Biochemist: The target is a DNA-binding NarL/FixJ family response regulator from Actinoplanes, possibly just one domain: MPASGTSDRPRLTPREHAILELLAQGFTARAMARRLGVAPATVSKHLQNVYRKLGTSDRLVTVLTAQRLRILP

The starting antibody Fv, numbered sequentially along each chain: VH: EVKLEESGGGLVQPGGSMKLSCAASGFSFGYFKMDWVRQSPEKGLEWVAEIKSKAKNYATNYAESVKGRFTISRDDSRSVVYLQMNNLKPEDTGIYYCTGILLVYWGQGTTLTVSS VL: DIVLTQSPASLAVSLGQRATISCRASESVYKDGDDLLNWFQQKAGQPPKFLIYAASNLFSGVPARFSGSGSGTDFSLIIHPVEEDDTAVYFCQQEAKIPWTFGGGTKLEIK

This is the structural model for those sequences.
Amino acid sequence: MPASGTSDRPRLTPREHAILELLAQGFTARAMARRLGVAPATVSKHLQNVYRKLGTSDRLVTVLTAQRLRILP
Amino acid sequence: EVKLEESGGGLVQPGGSMKLSCAASGFSFGYFKMDWVRQSPEKGLEWVAEIKSKAKNYATNYAESVKGRFTISRDDSRSVVYLQMNNLKPEDTGIYYCTGILLVYWGQGTTLTVSS
Amino acid sequence: DIVLTQSPASLAVSLGQRATISCRASESVYKDGDDLLNWFQQKAGQPPKFLIYAASNLFSGVPARFSGSGSGTDFSLIIHPVEEDDTAVYFCQQEAKIPWTFGGGTKLEIK
């Protein structure tokens, strides 16, 4: 899909991208926190940012949106 | 697709040394802890060592049976994990797996045989 | 060290039936709000495959016929209905206390 100015990918930080990778695998927030070695509140903050940047509020839609935008494979 | 590929195994005499490598791809390697796990018929699956992410200052932990002989390390720029194994014993014989994201992903393993 | 004891060591189950595999921990694996007990499947000639985490959460891509239950020290992996593809050795593993330890494995065969 050719990019236009209106379909450009949101820019996730590397940490937000790592969070999105775990979200795609269906991990709970506590499980994500353990795998990243951070507090659950930190995971929640990054998830809120990912949802905001992708314009979503649901895991499935978020993962599908990220795949459509080629942020995830 | 997450991929982990171990290399460096082989035959070595007791008291010898060997270094294993694990090339990783398909995930944000630098944000996750990496582990080595080995498997033998006698002892089953046995955790060997872990190395934490840069955010945790690359802290390491080892199984008691390998402390002082094995050293785990990583190179985040190359997405590689290493296991330096010194003073090898027959009890170290087994398949060595590289694992990632708290044992979620596993390589195919590389076989170490410590025998005369 | 937390010792994980699996039973039975092996079982044979008919196609379509239920397989139940037990894992008992020598001390509680409850930590930080979860029972930190995972399950793995290993087929001959392959590495272990991650199935279930935190006692009962199914990992992505694992068939729904797999389920996990239990808390504290007593856990079960349940496969229902059993299919041909389920022939494997199954391991429990804990992440509550270093060193991370595994059960001895349970071999499942299809009659």

Structural biologist: Every structure and outcome here is computed, and no binding has been measured.

Biochemist: How does heavy F27Y with light L36A and F59R affect predicted binding?

Structural biologist: Decline, a large one, with no reliable pose. In the parent, light L36 rests against target R34, light F59 against target Q25 and F27, and heavy F27 only grazes target E21. Shortening the leucine and charging position 59 plausibly spoil that packing.

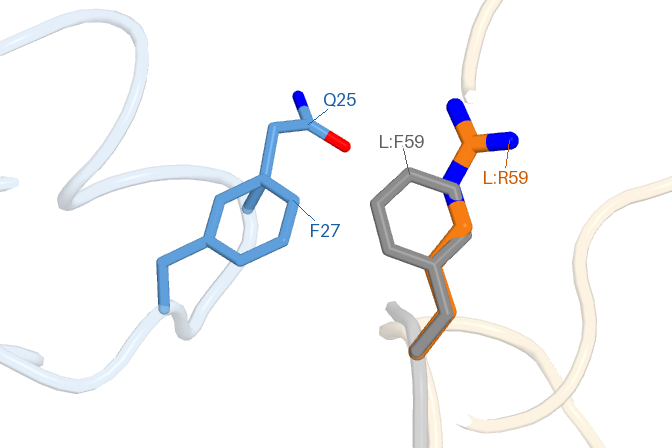
Light F59R near target Q25 and F27, with the old side chain gray, the new orange and target residues blue. The close-ups each come from a single predicted structure, whose polar contacts are dashed; the text counts only contacts that most of the models share.

Biochemist: Is heavy S28D with light G33S and E95Y positive, negative or null for predicted affinity?

Structural biologist: Strongly negative, most likely; no dependable pose emerges. Heavy S28 hydrogen-bonds to target E21, which could repel aspartate. Light G33's backbone bonds to target R30, and light E95 forms a salt bridge with target R35 that tyrosine cannot. Any of these swaps could be responsible.

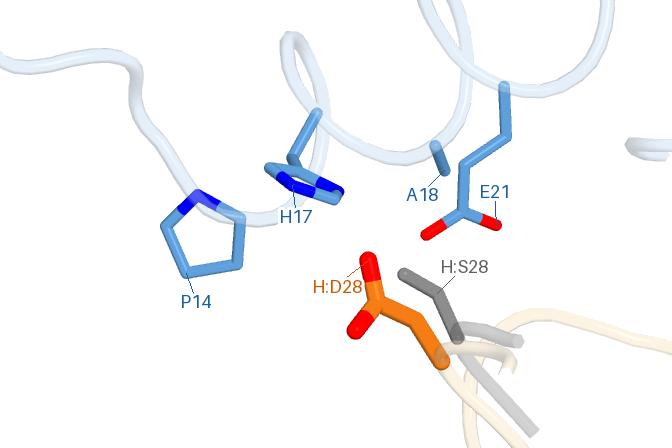
Heavy S28D near target P14, H17, A18 and E21.

Biochemist: Do light A54I and E95A strengthen predicted binding?

Structural biologist: No, it weakens sharply, and the pose is uncertain. Light A54 only brushes target R34, though isoleucine might crowd it. Removing light E95's charge again makes its bridge to target R35 a suspect.

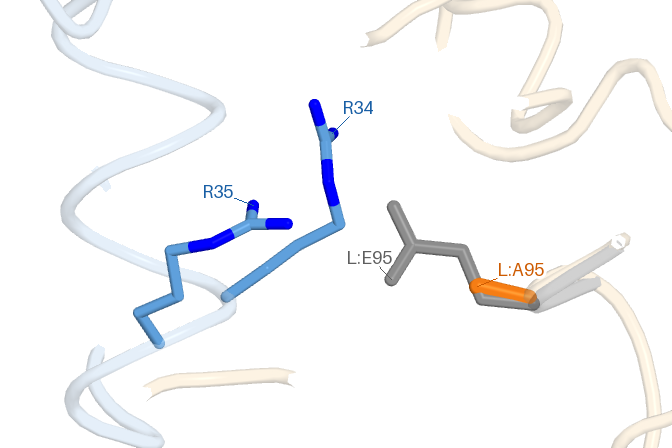
Light E95A near target R34 and R35.

Biochemist: A verdict on the predicted effect of heavy Y31E and A55S?

Structural biologist: Improvement. In CDR-H1, glutamate keeps tyrosine's packing against target P14 and A18 and turns its contact with target R15 into a salt bridge. In CDR-H2, serine adds a hydrogen bond to that arginine. Either could help, and this mutant becomes the parent.

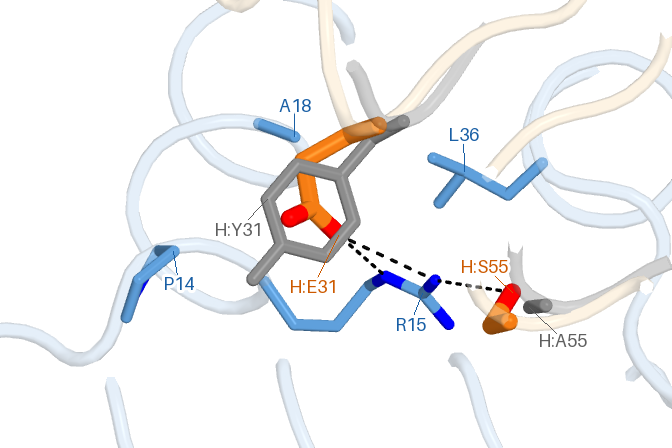
Heavy Y31E and A55S near target P14, R15, A18 and L36.

Biochemist: How do heavy L102M and V104T with light F59L rate for predicted affinity?

Structural biologist: Positive, most likely, so they carry forward. In CDR-H3, methionine lies against target R34 and R35, as leucine does. Heavy T104 and light L59 keep target F27 but lose R35 and Q25, respectively. Light S60 gains a backbone bond to target Q25, while heavy S55 and I101 lose hydrogen bonds. These trades don't clearly explain the gain.

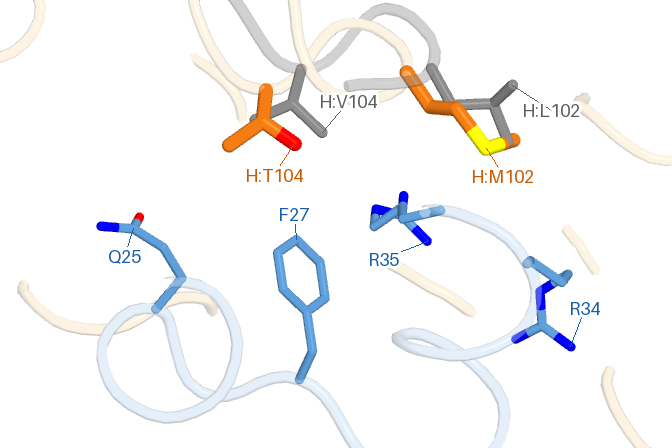
Heavy L102M and V104T near target Q25, F27, R34 and R35.

Biochemist: Do heavy F27N and S28N with light D32S bring stronger predicted binding?

Structural biologist: No, binding weakens. Heavy N28 touches target P14, giving up serine's packing on A18 and hydrogen bonds to E21. The other two positions remain marginal. Heavy F32 also loses target L22 and R35, so a dislodged CDR-H1 may outweigh new CDR-H3 hydrogen bonds.

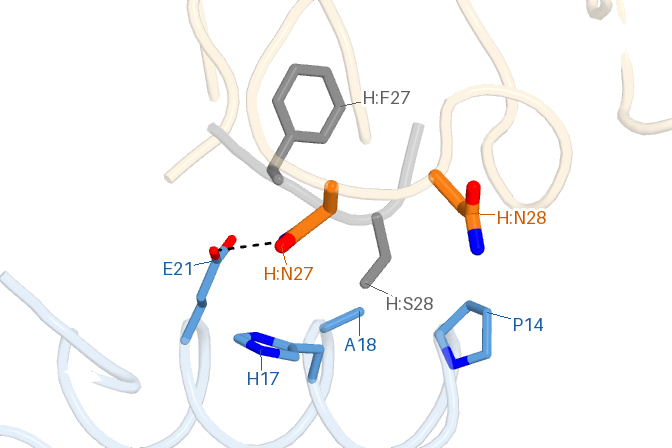
Heavy S28N and F27N near target P14, H17, A18 and E21.

Biochemist: What is predicted for heavy K33Q, S53P and K56H?

Structural biologist: Improvement, making this the parent. Histidine preserves lysine's packing and backbone hydrogen bond at target G37; positions 33 and 53 make no lasting contact before or after. Contacts don't explain the gain, though shedding two lysines might suit this arginine-rich surface.

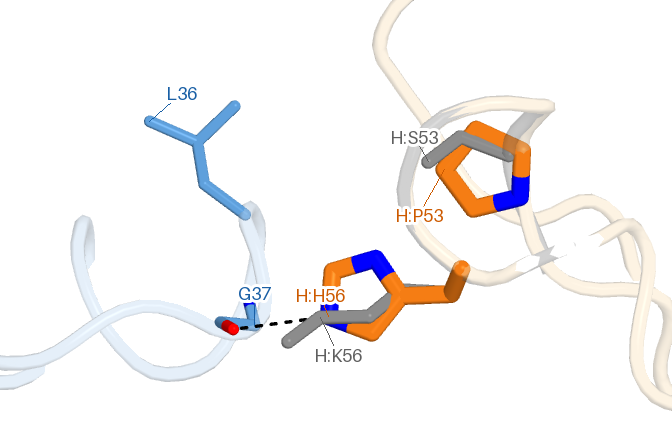
Heavy K56H and S53P near target L36 and G37.

Biochemist: Positive, negative or null for heavy F27V with light D34T?

Structural biologist: Most likely strongly negative for predicted affinity. Light D34 bridges to target R30 and R34, whereas neutral threonine holds neither. Heavy V27 merely grazes target H17, and neighboring CDR-H1 residues lose contacts, so both swaps may contribute.

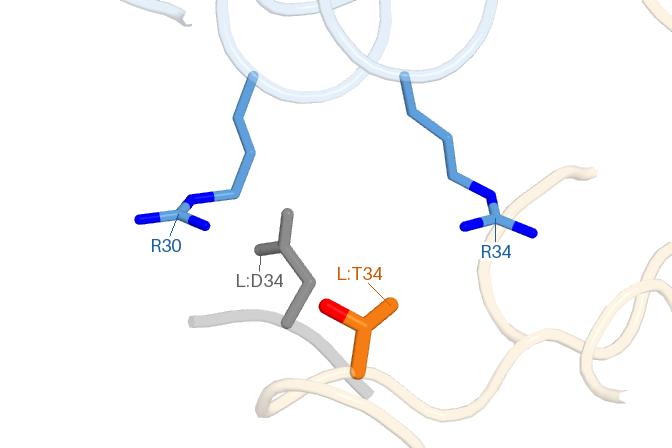
Light D34T near target R30 and R34.

Biochemist: Do heavy E31Y and P53S beat the parent's predicted binding?

Structural biologist: No, they roughly match it, and the parent stays. Tyrosine trades the salt bridge for packing against target R15, and position 53 still makes no steady contact. Apparently neither the glutamate nor the proline is essential.

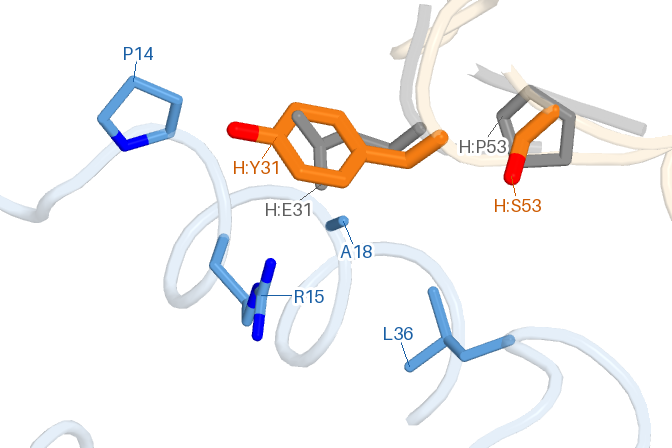
Heavy E31Y and P53S near target P14, R15, A18 and L36.

Biochemist: A verdict on the predicted effect of heavy F27Y with light S60T?

Structural biologist: None, essentially, so the parent stands. Threonine keeps serine's contacts with target A24 and Q25 and adds bonds to the Q25 and G26 backbone, without evident benefit. Heavy Y27 still only skims target E21. Its tolerance here points toward the light swaps in the first mutant.

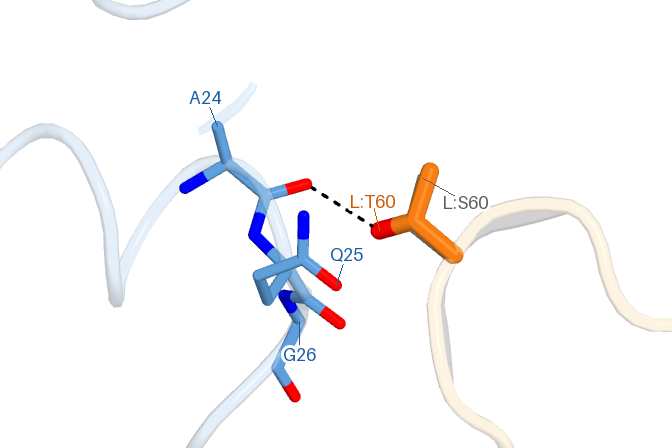
Light S60T near target A24, Q25 and G26.

Biochemist: How do heavy S28T, E31F and M102G rate?

Structural biologist: Negative for predicted affinity, most likely. Threonine keeps the bonds to target E21 but loses A18. Phenylalanine packs on target R15 like the tolerated tyrosine. Glycine replaces methionine's packing on target R35 with a backbone bond. Lost packing at heavy 28 or 102 is a plausible cause.

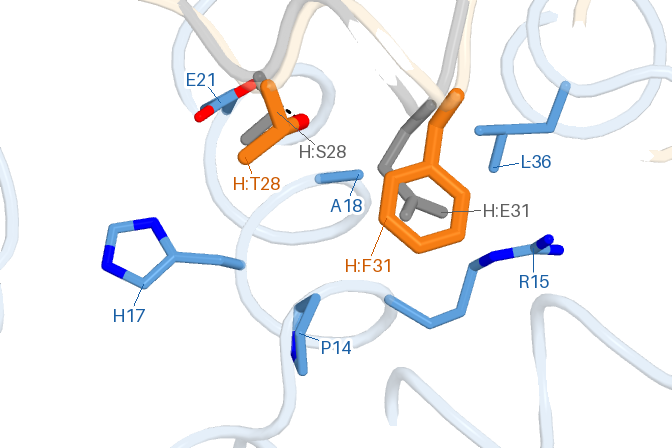
Heavy E31F and S28T near target P14, R15, H17, A18, E21 and L36.

Biochemist: Do heavy F32V and light E95Y strengthen predicted binding?

Structural biologist: No, it weakens greatly, leaving no trustworthy pose. Heavy F32 nestles among target A18, L22, R35 and L36, a space valine probably underfills. Light E95 bridges to target R34 and R35 in this parent. Every mutant replacing it fares badly, though always alongside other swaps.

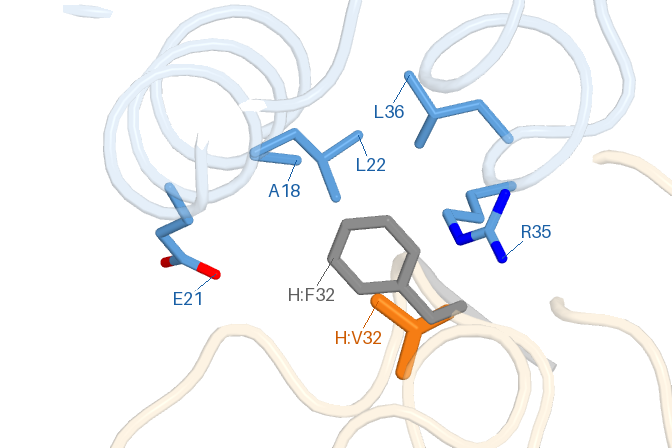
Heavy F32V near target A18, E21, L22, R35 and L36.

Biochemist: What is predicted for heavy I101E with light D34Y and Y53N?

Structural biologist: Decline, a steep one, and the pose shifts. Light Y53, a framework residue, bonds to the backbone of target G26 and T28 and packs across them, F27 and A31; asparagine retains only F27. Light Y34 touches target R30 without aspartate's salt bridges. Heavy E101 loses isoleucine's packing on target R35 and forms no bridge in return.

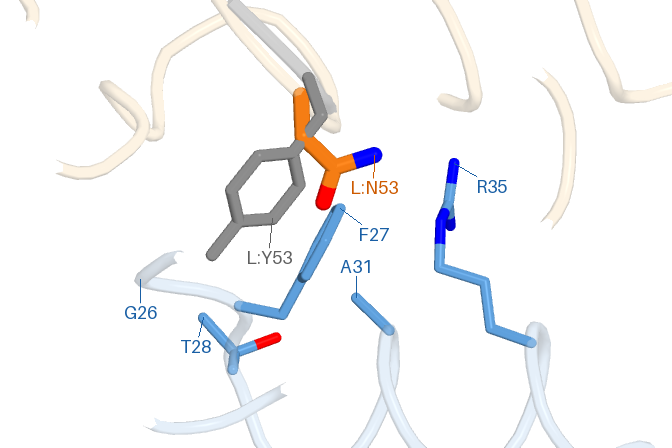
Light Y53N near target G26, F27, T28, A31 and R35.

Biochemist: How would you rate heavy S28K and M102D with light Y53I?

Structural biologist: Strongly negative for predicted affinity, most likely, with no credible pose. Lysine may be too long for serine's place beside target E21, aspartate lacks methionine's nonpolar reach along target R35, and isoleucine has neither tyrosine's ring nor its hydroxyl. Complementary charges alone seem insufficient.

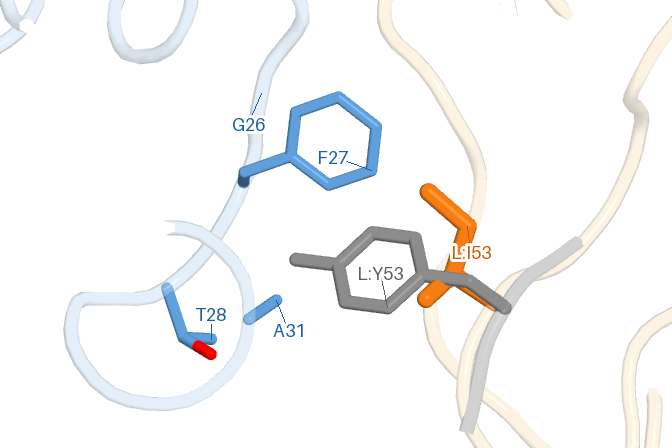
Light Y53I near target G26, F27, T28 and A31.

Biochemist: Does heavy M102F with light L59W and S60A bring stronger predicted binding?

Structural biologist: No, it about matches the parent, which stays. Phenylalanine extends methionine's packing from target R35 to R34. Tryptophan keeps leucine's contacts and adds a hydrogen bond to target Q25, while alanine loses serine's bond to target A24. Gains and losses may cancel.

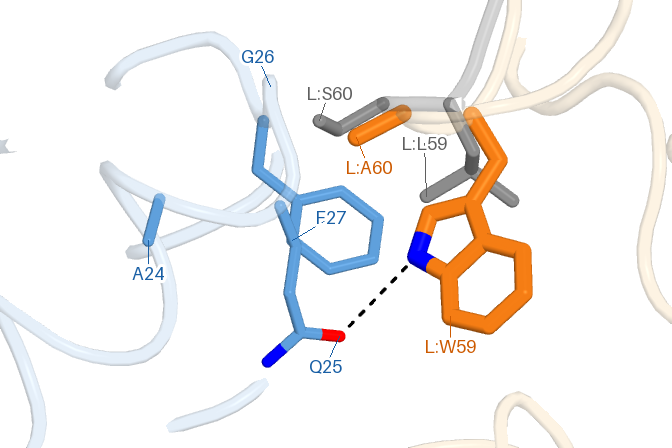
Light S60A and L59W near target A24, Q25, G26 and F27.

Biochemist: Which design comes out best?

Structural biologist: The one carrying heavy Y31E, K33Q, S53P, A55S, K56H, L102M and V104T with light F59L. It has a confidently modelled interface and far better predicted binding than the start: VH: EVKLEESGGGLVQPGGSMKLSCAASGFSFGEFQMDWVRQSPEKGLEWVAEIKPKSHNYATNYAESVKGRFTISRDDSRSVVYLQMNNLKPEDTGIYYCTGIMLTYWGQGTTLTVSS VL: DIVLTQSPASLAVSLGQRATISCRASESVYKDGDDLLNWFQQKAGQPPKFLIYAASNLLSGVPARFSGSGSGTDFSLIIHPVEEDDTAVYFCQQEAKIPWTFGGGTKLEIK

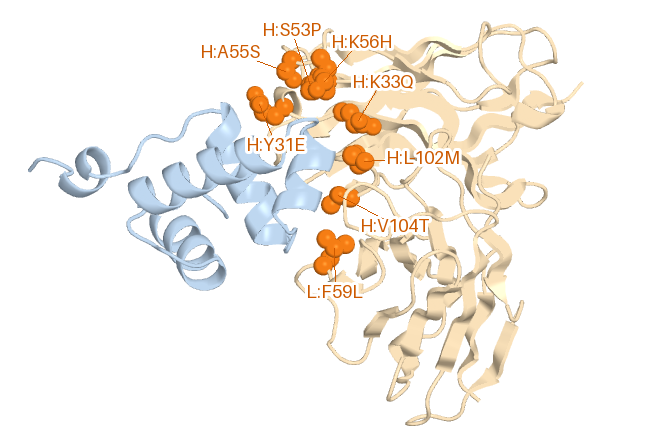
The final complex, target pale blue and binder pale orange, with side chains that differ from the start as orange spheres.

Biochemist: What does this target want from a binder?

Structural biologist: With the caveat that no swap is tested alone, the predictions favor acids at light 34 and 95 facing target R30, R34 and R35, with nonpolar side chains at light 36 and heavy 101 and 102 lying along R34 or R35. They favor tyrosine at light 53 over target G26 to A31, phenylalanine at heavy 32 by target L22, and a small serine at heavy 28 bonding to target E21.

Heavy 31 accepts glutamate or tyrosine, and light 59 leucine or an aromatic. The predictions argue against removing those light-chain acids, shrinking light Y53 or heavy F32, or putting charges at heavy 28, 101 or 102 or light 59.